User: How does a nanobody grip a surface where acidic side chains lie among exposed hydrophobic ones? Covering the greasy parts risks stripping water from the charges beside them. That is the problem at this site on the terminase small subunit.

Target: MTAPEQMPRVIHLRPRASSGEGTPNEPNAVFTEPPEPLDWLSEIATEHWRREAALRELRPSDLPEFAAYCETLAEFQESSDMIKDVGLVVPDPETGLPTANPLTMIRDRADRKIAFWANRFRGR

Starting nanobody: QLQLVESGGGLVQAGGSLRLSCTASGSTKLMGWFRQGPGKEREFVAVILIGSGRIYYVDSVKGRFTISRDNAKNTLYLQMNSLKSEDTAVYYCAAVYSSSAGSFYWGKGTRVTVSS

Model: It has to balance nonpolar packing with partners for those charges. All structures and binding outcomes here are computed predictions, not measurements. Numbering runs sequentially along each chain, without an antibody scheme.

User: What does p.Ser99Glu do to the binder?

Model: The starting design has no reliable pose, so Ser99 has no assignable partners. The calculation is indifferent to the edit. With the added negative charge, placement remains uncertain.

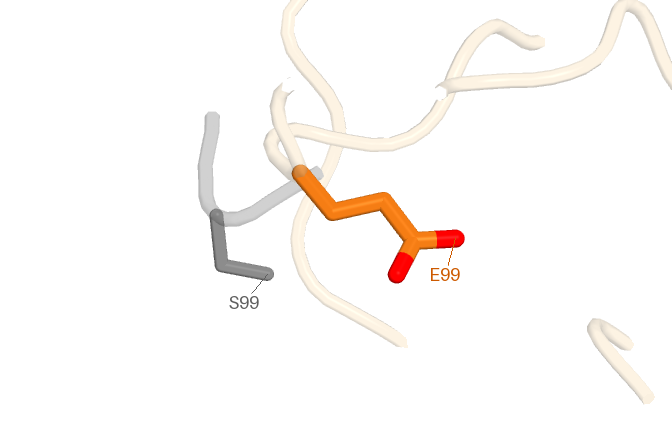
The p.Ser99Glu site, with the old side chain gray and the new one orange; target residues, blue in other close-ups, are too distant to appear. These views use one predicted model apiece and draw its polar contacts as dashes; the text follows the consensus of the predictions, so the two can differ.

User: And a positive charge, with p.Ser52Lys?

Model: Ser52 likewise has no defined contacts. This variant comes out about level with the start, still without a settled pose.

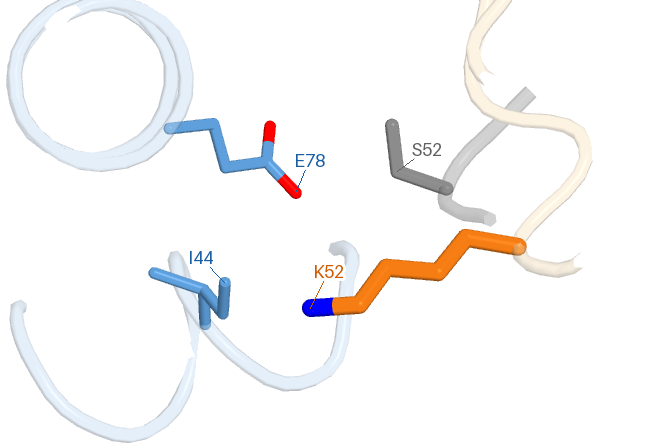
The p.Ser52Lys edit with target Ile44 and Glu78.

User: What about p.Phe104Tyr?

Model: This adds a hydroxyl to a ring whose partners are unresolved. It is disfavored by the calculation, and there are no trustworthy contacts to explain why.

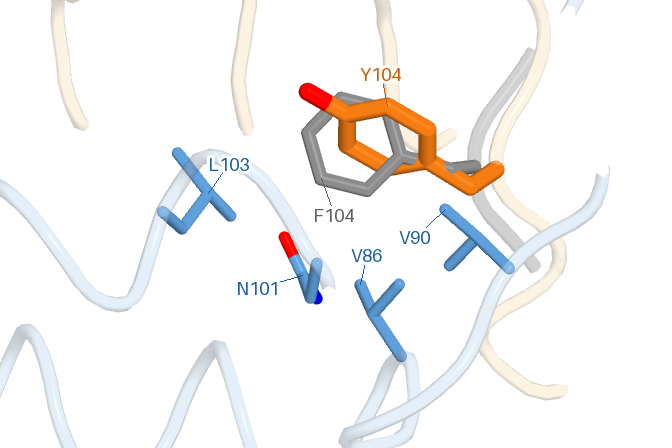
The p.Phe104Tyr edit with target Val86, Val90, Asn101 and Leu103.

User: How does p.Leu49Arg fare?

Model: Leu49 cannot be placed against the target either. Trading it for a long cation makes little difference, and the docking stays unresolved.

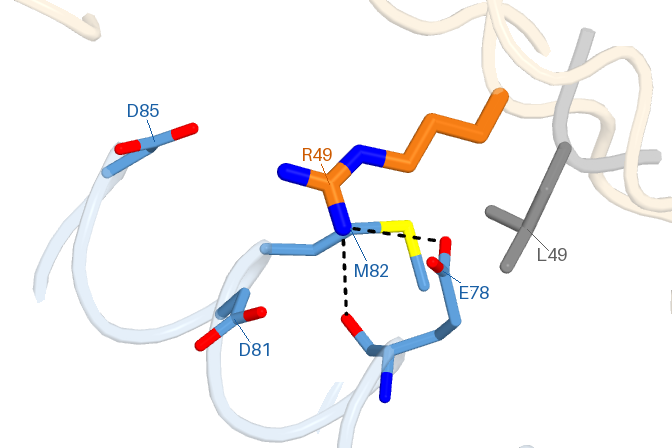
The p.Leu49Arg edit with target Glu78, Asp81, Met82 and Asp85.

User: And p.Ser52His?

Model: An imidazole ring replaces the hydroxyl of the unplaced serine. The calculation has no real preference and finds no convincing pose. The start remains the best design so far.

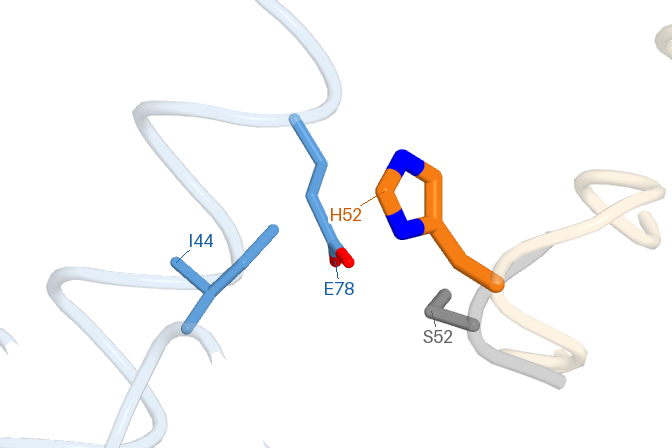
The p.Ser52His edit with target Ile44 and Glu78.

User: What happens with p.Ala101Pro?

Model: Ala101, in the binder's third binding loop, has no established contacts. The edit is strongly favored by the calculation and is carried forward. A defined pose appears, although Pro101 only grazes target Asp85. Proline restricts backbone motion, so it may help by shaping the loop.

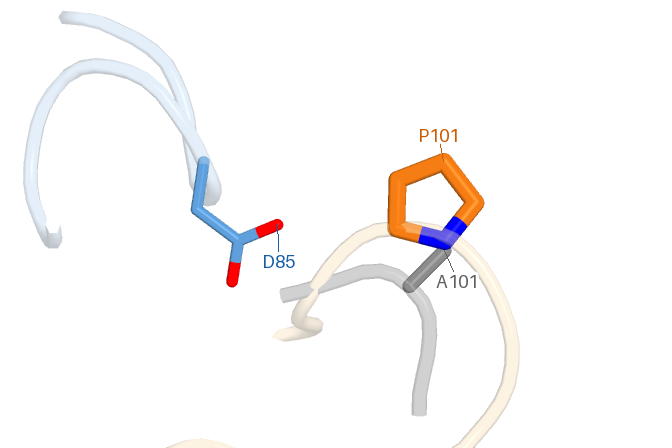
The p.Ala101Pro edit with target Asp85.

User: On that background, what about p.Leu30Asn?

Model: Leu30 rests against target Met82 and Leu103. The calculation strongly disfavors the swap, and the pose becomes unreliable. Asparagine is similar in size but polar, so it probably covers this hydrophobic patch poorly.

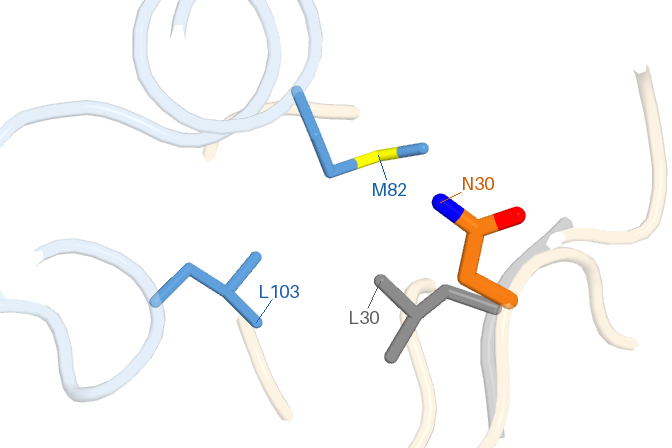
The p.Leu30Asn variant overlaid on the earlier design's pose, with target Met82 and Leu103.

User: And p.Phe104His?

Model: Phe104 lies against target Val90 and Pro102. Histidine is heavily disfavored, leaving no dependable pose. A smaller, more polar ring seems ill suited to these nonpolar neighbors.

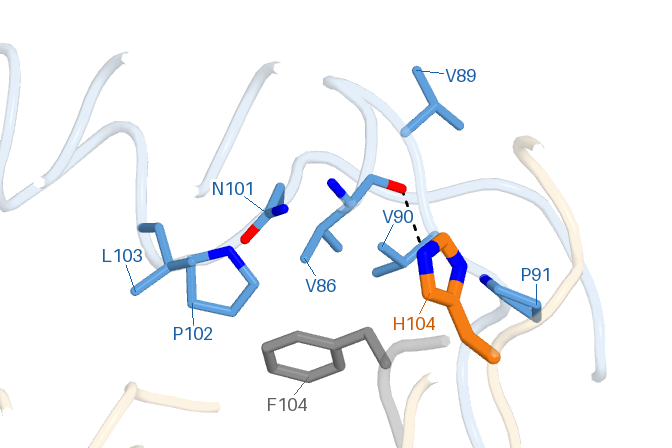
The p.Phe104His edit with target residues including Val86, Val90, Pro102 and Leu103.

User: What does p.Pro101Arg do?

Model: It replaces the proline that brushes target Asp85, and is strongly disfavored by the calculation. Arg101 only skims target Lys84 and Asp85. Binder Phe104 gains packing against target Leu103, but binder Val96 leaves target Met82, and the binder's Gly102 backbone loses its hydrogen bond to Asp85. In this design, the loop may depend on proline to sit properly.

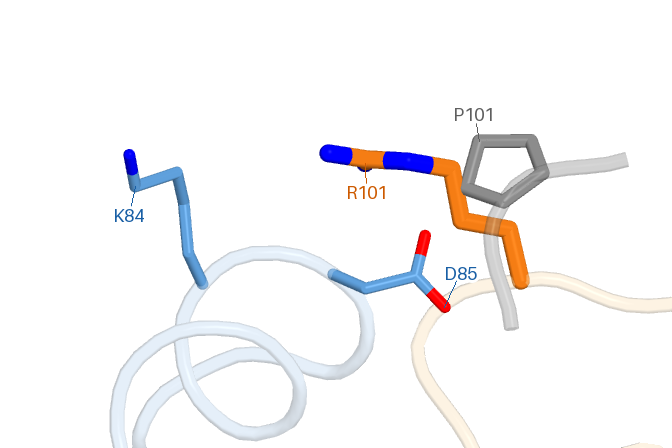
The p.Pro101Arg edit with target Lys84 and Asp85.

User: How about p.Leu49Lys?

Model: Leu49 now leans on target Glu78. The calculation disfavors lysine by a wide margin, and the pose is no longer credible. Despite the nearby acid, this position probably needs nonpolar bulk more than charge. Arginine may have seemed harmless earlier because there was no settled interface to lose.

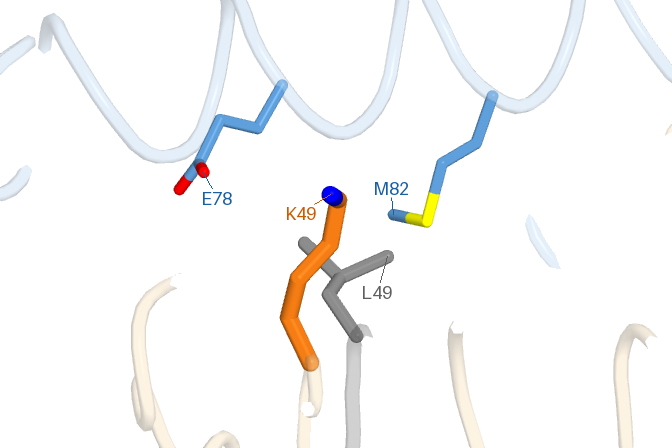
The p.Leu49Lys edit with target Glu78 and Met82.

User: And p.Leu49Phe?

Model: The same leucine against target Glu78 becomes aromatic. This is favored by the calculation and joins Pro101 in the best design so far. Phe49 spans target Glu78, Ser79 and Met82, suggesting that the broader ring covers the helix better.

Elsewhere, binder Arg54 gains packing with target Ser42, and binder Asp59 forms a salt bridge with target Lys113. Binder Tyr56 gives up target Ile106 and hydrogen-bonds to the target's Glu75 backbone. These shifts may also contribute.

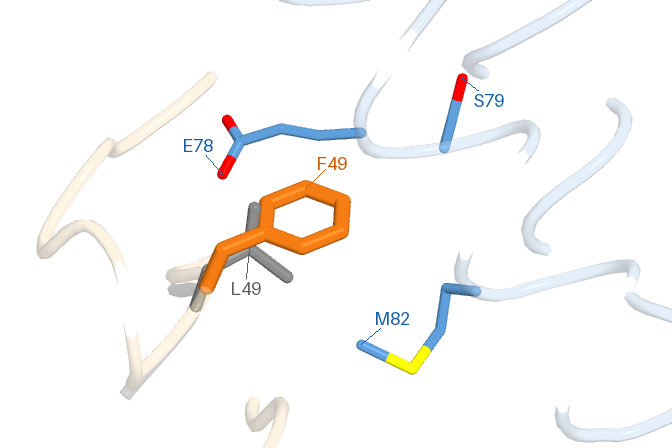
The p.Leu49Phe edit with target Glu78, Ser79 and Met82.

User: With Phe49 present, how does p.Pro101Arg fare?

Model: Pro101 still makes only glancing contact with target Asp85. This time the calculation rates the two about equally, and proline stays. Arg101 finds no lasting partner. Binder Phe104 gains target Leu103, while the binder's Tyr56 and Gly102 lose their hydrogen bonds to target Glu75 and Asp85, respectively. Perhaps Phe49 anchors the interface enough to make loop stiffness less important.

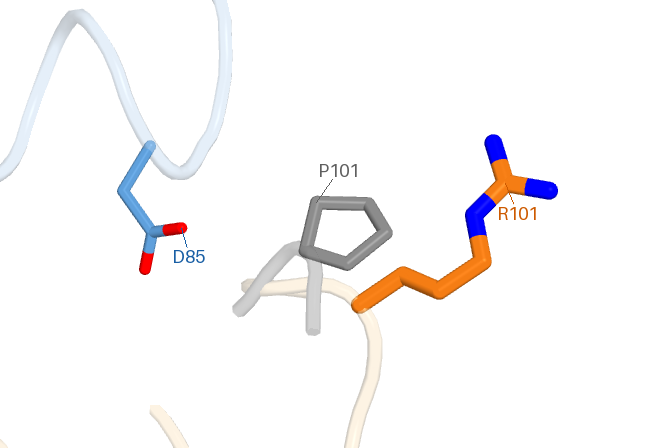
The p.Pro101Arg edit beside target Asp85.

User: What about p.Lys29Ile?

Model: Lys29 lies along target Met82 and forms a salt bridge with target Asp85. Isoleucine is sharply disfavored, and the binder cannot be placed reliably. Lysine probably suits this boundary because its hydrocarbon stem meets methionine while its charged tip meets aspartate. Isoleucine offers only the hydrocarbon.

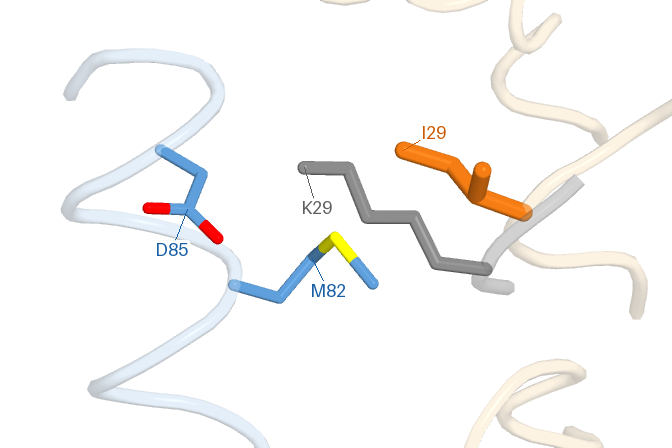
The p.Lys29Ile edit with target Met82 and Asp85.

User: And p.Phe104Tyr in the current design?

Model: Phe104 still sits on target Val90 and Pro102. The calculation strongly disfavors tyrosine. Yet Tyr104 keeps those partners, adds target Val86 and Asn101, and hydrogen-bonds to the latter.

Elsewhere, binder Arg42 loses its salt bridge to target Asp92 and binder Tyr56 its bond to the target's Glu75 backbone, although binder Lys62 escapes the like charge of target Lys113. Accommodating the hydroxyl may shift the interface at a cost that the new contacts do not repay.

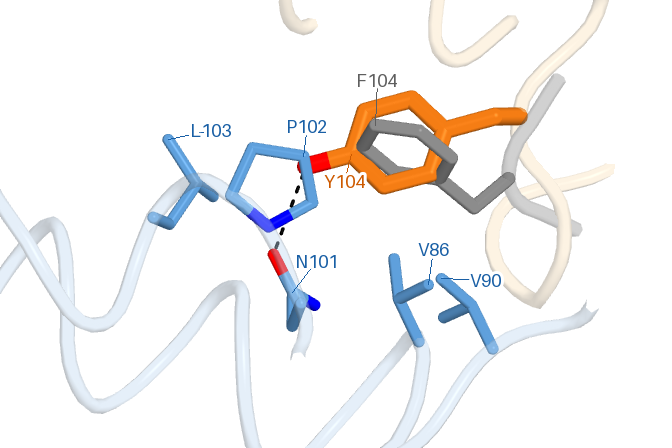
The p.Phe104Tyr edit with target Val86, Val90, Asn101, Pro102 and Leu103.

User: What does p.Ser52Thr change?

Model: Ser52 hydrogen-bonds to target Glu78. The outcome is essentially a tie, so serine stays. Threonine keeps the bond and adds packing against Glu78. Binder Arg54 gains a hydrogen bond to the target's Glu71 backbone, and binder Lys62 moves away from target Arg109. Either small hydroxyl side chain appears adequate.

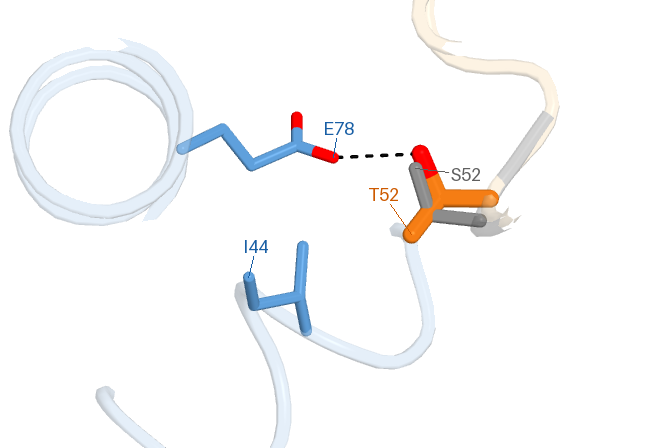
The p.Ser52Thr edit with target Ile44 and Glu78.

User: And p.Arg54Lys?

Model: Arg54 forms salt bridges with target Glu71 and Glu78, hydrogen-bonds to target Ser42, and rests against Ser42 and Glu78. Lysine is neither favored nor disfavored by the calculation, so arginine stays. Lys54 keeps only the Glu71 bridge. Binder Tyr56 loses its bond to the target's Glu75 backbone, while binder Lys62 parts from target Arg109. A positive charge reaching Glu71 may be sufficient here.

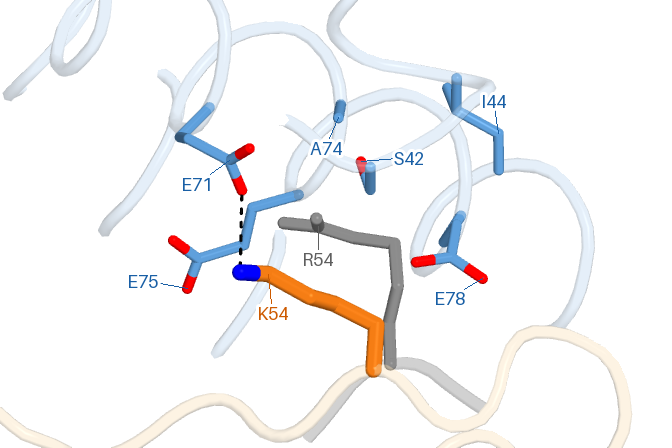
The p.Arg54Lys edit with target residues including Ser42, Glu71, Glu75 and Glu78.

User: Which design comes out best overall?

Model: The one carrying p.Leu49Phe + p.Ala101Pro. The calculation strongly favors it over the start, with moderate confidence in its predicted interface.

Final sequence: QLQLVESGGGLVQAGGSLRLSCTASGSTKLMGWFRQGPGKEREFVAVIFIGSGRIYYVDSVKGRFTISRDNAKNTLYLQMNSLKSEDTAVYYCAAVYSSSPGSFYWGKGTRVTVSS

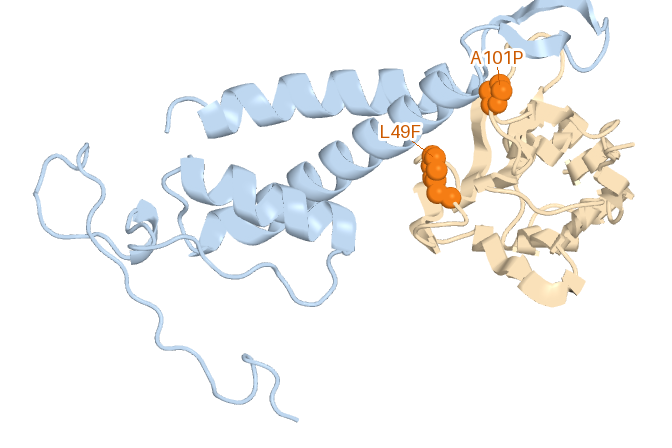
The final complex, target pale blue and binder pale orange, with the edited side chains Phe49 and Pro101 as orange spheres.

User: So what does this target want from a binder?

Model: The predictions favor nonpolar packing bordered by matched charges. The binder's Leu30 covers target Met82 and Leu103, its Phe49 covers the helix around target Glu78 and Met82, and its Phe104 meets target Val90 and Pro102. Binder position 29 suits a long cation that reaches target Asp85. Proline is preferred to alanine at binder position 101, probably for loop shape, though arginine is tolerated once Phe49 is present.

Near target Glu71 and Glu78 there is more latitude: the binder accepts serine or threonine at 52, and arginine or lysine at 54. The predictions argue against asparagine at 30, lysine at 49, isoleucine at 29, and histidine or tyrosine at 104, even where an edit adds a hydrogen bond or puts a positive charge near an acid.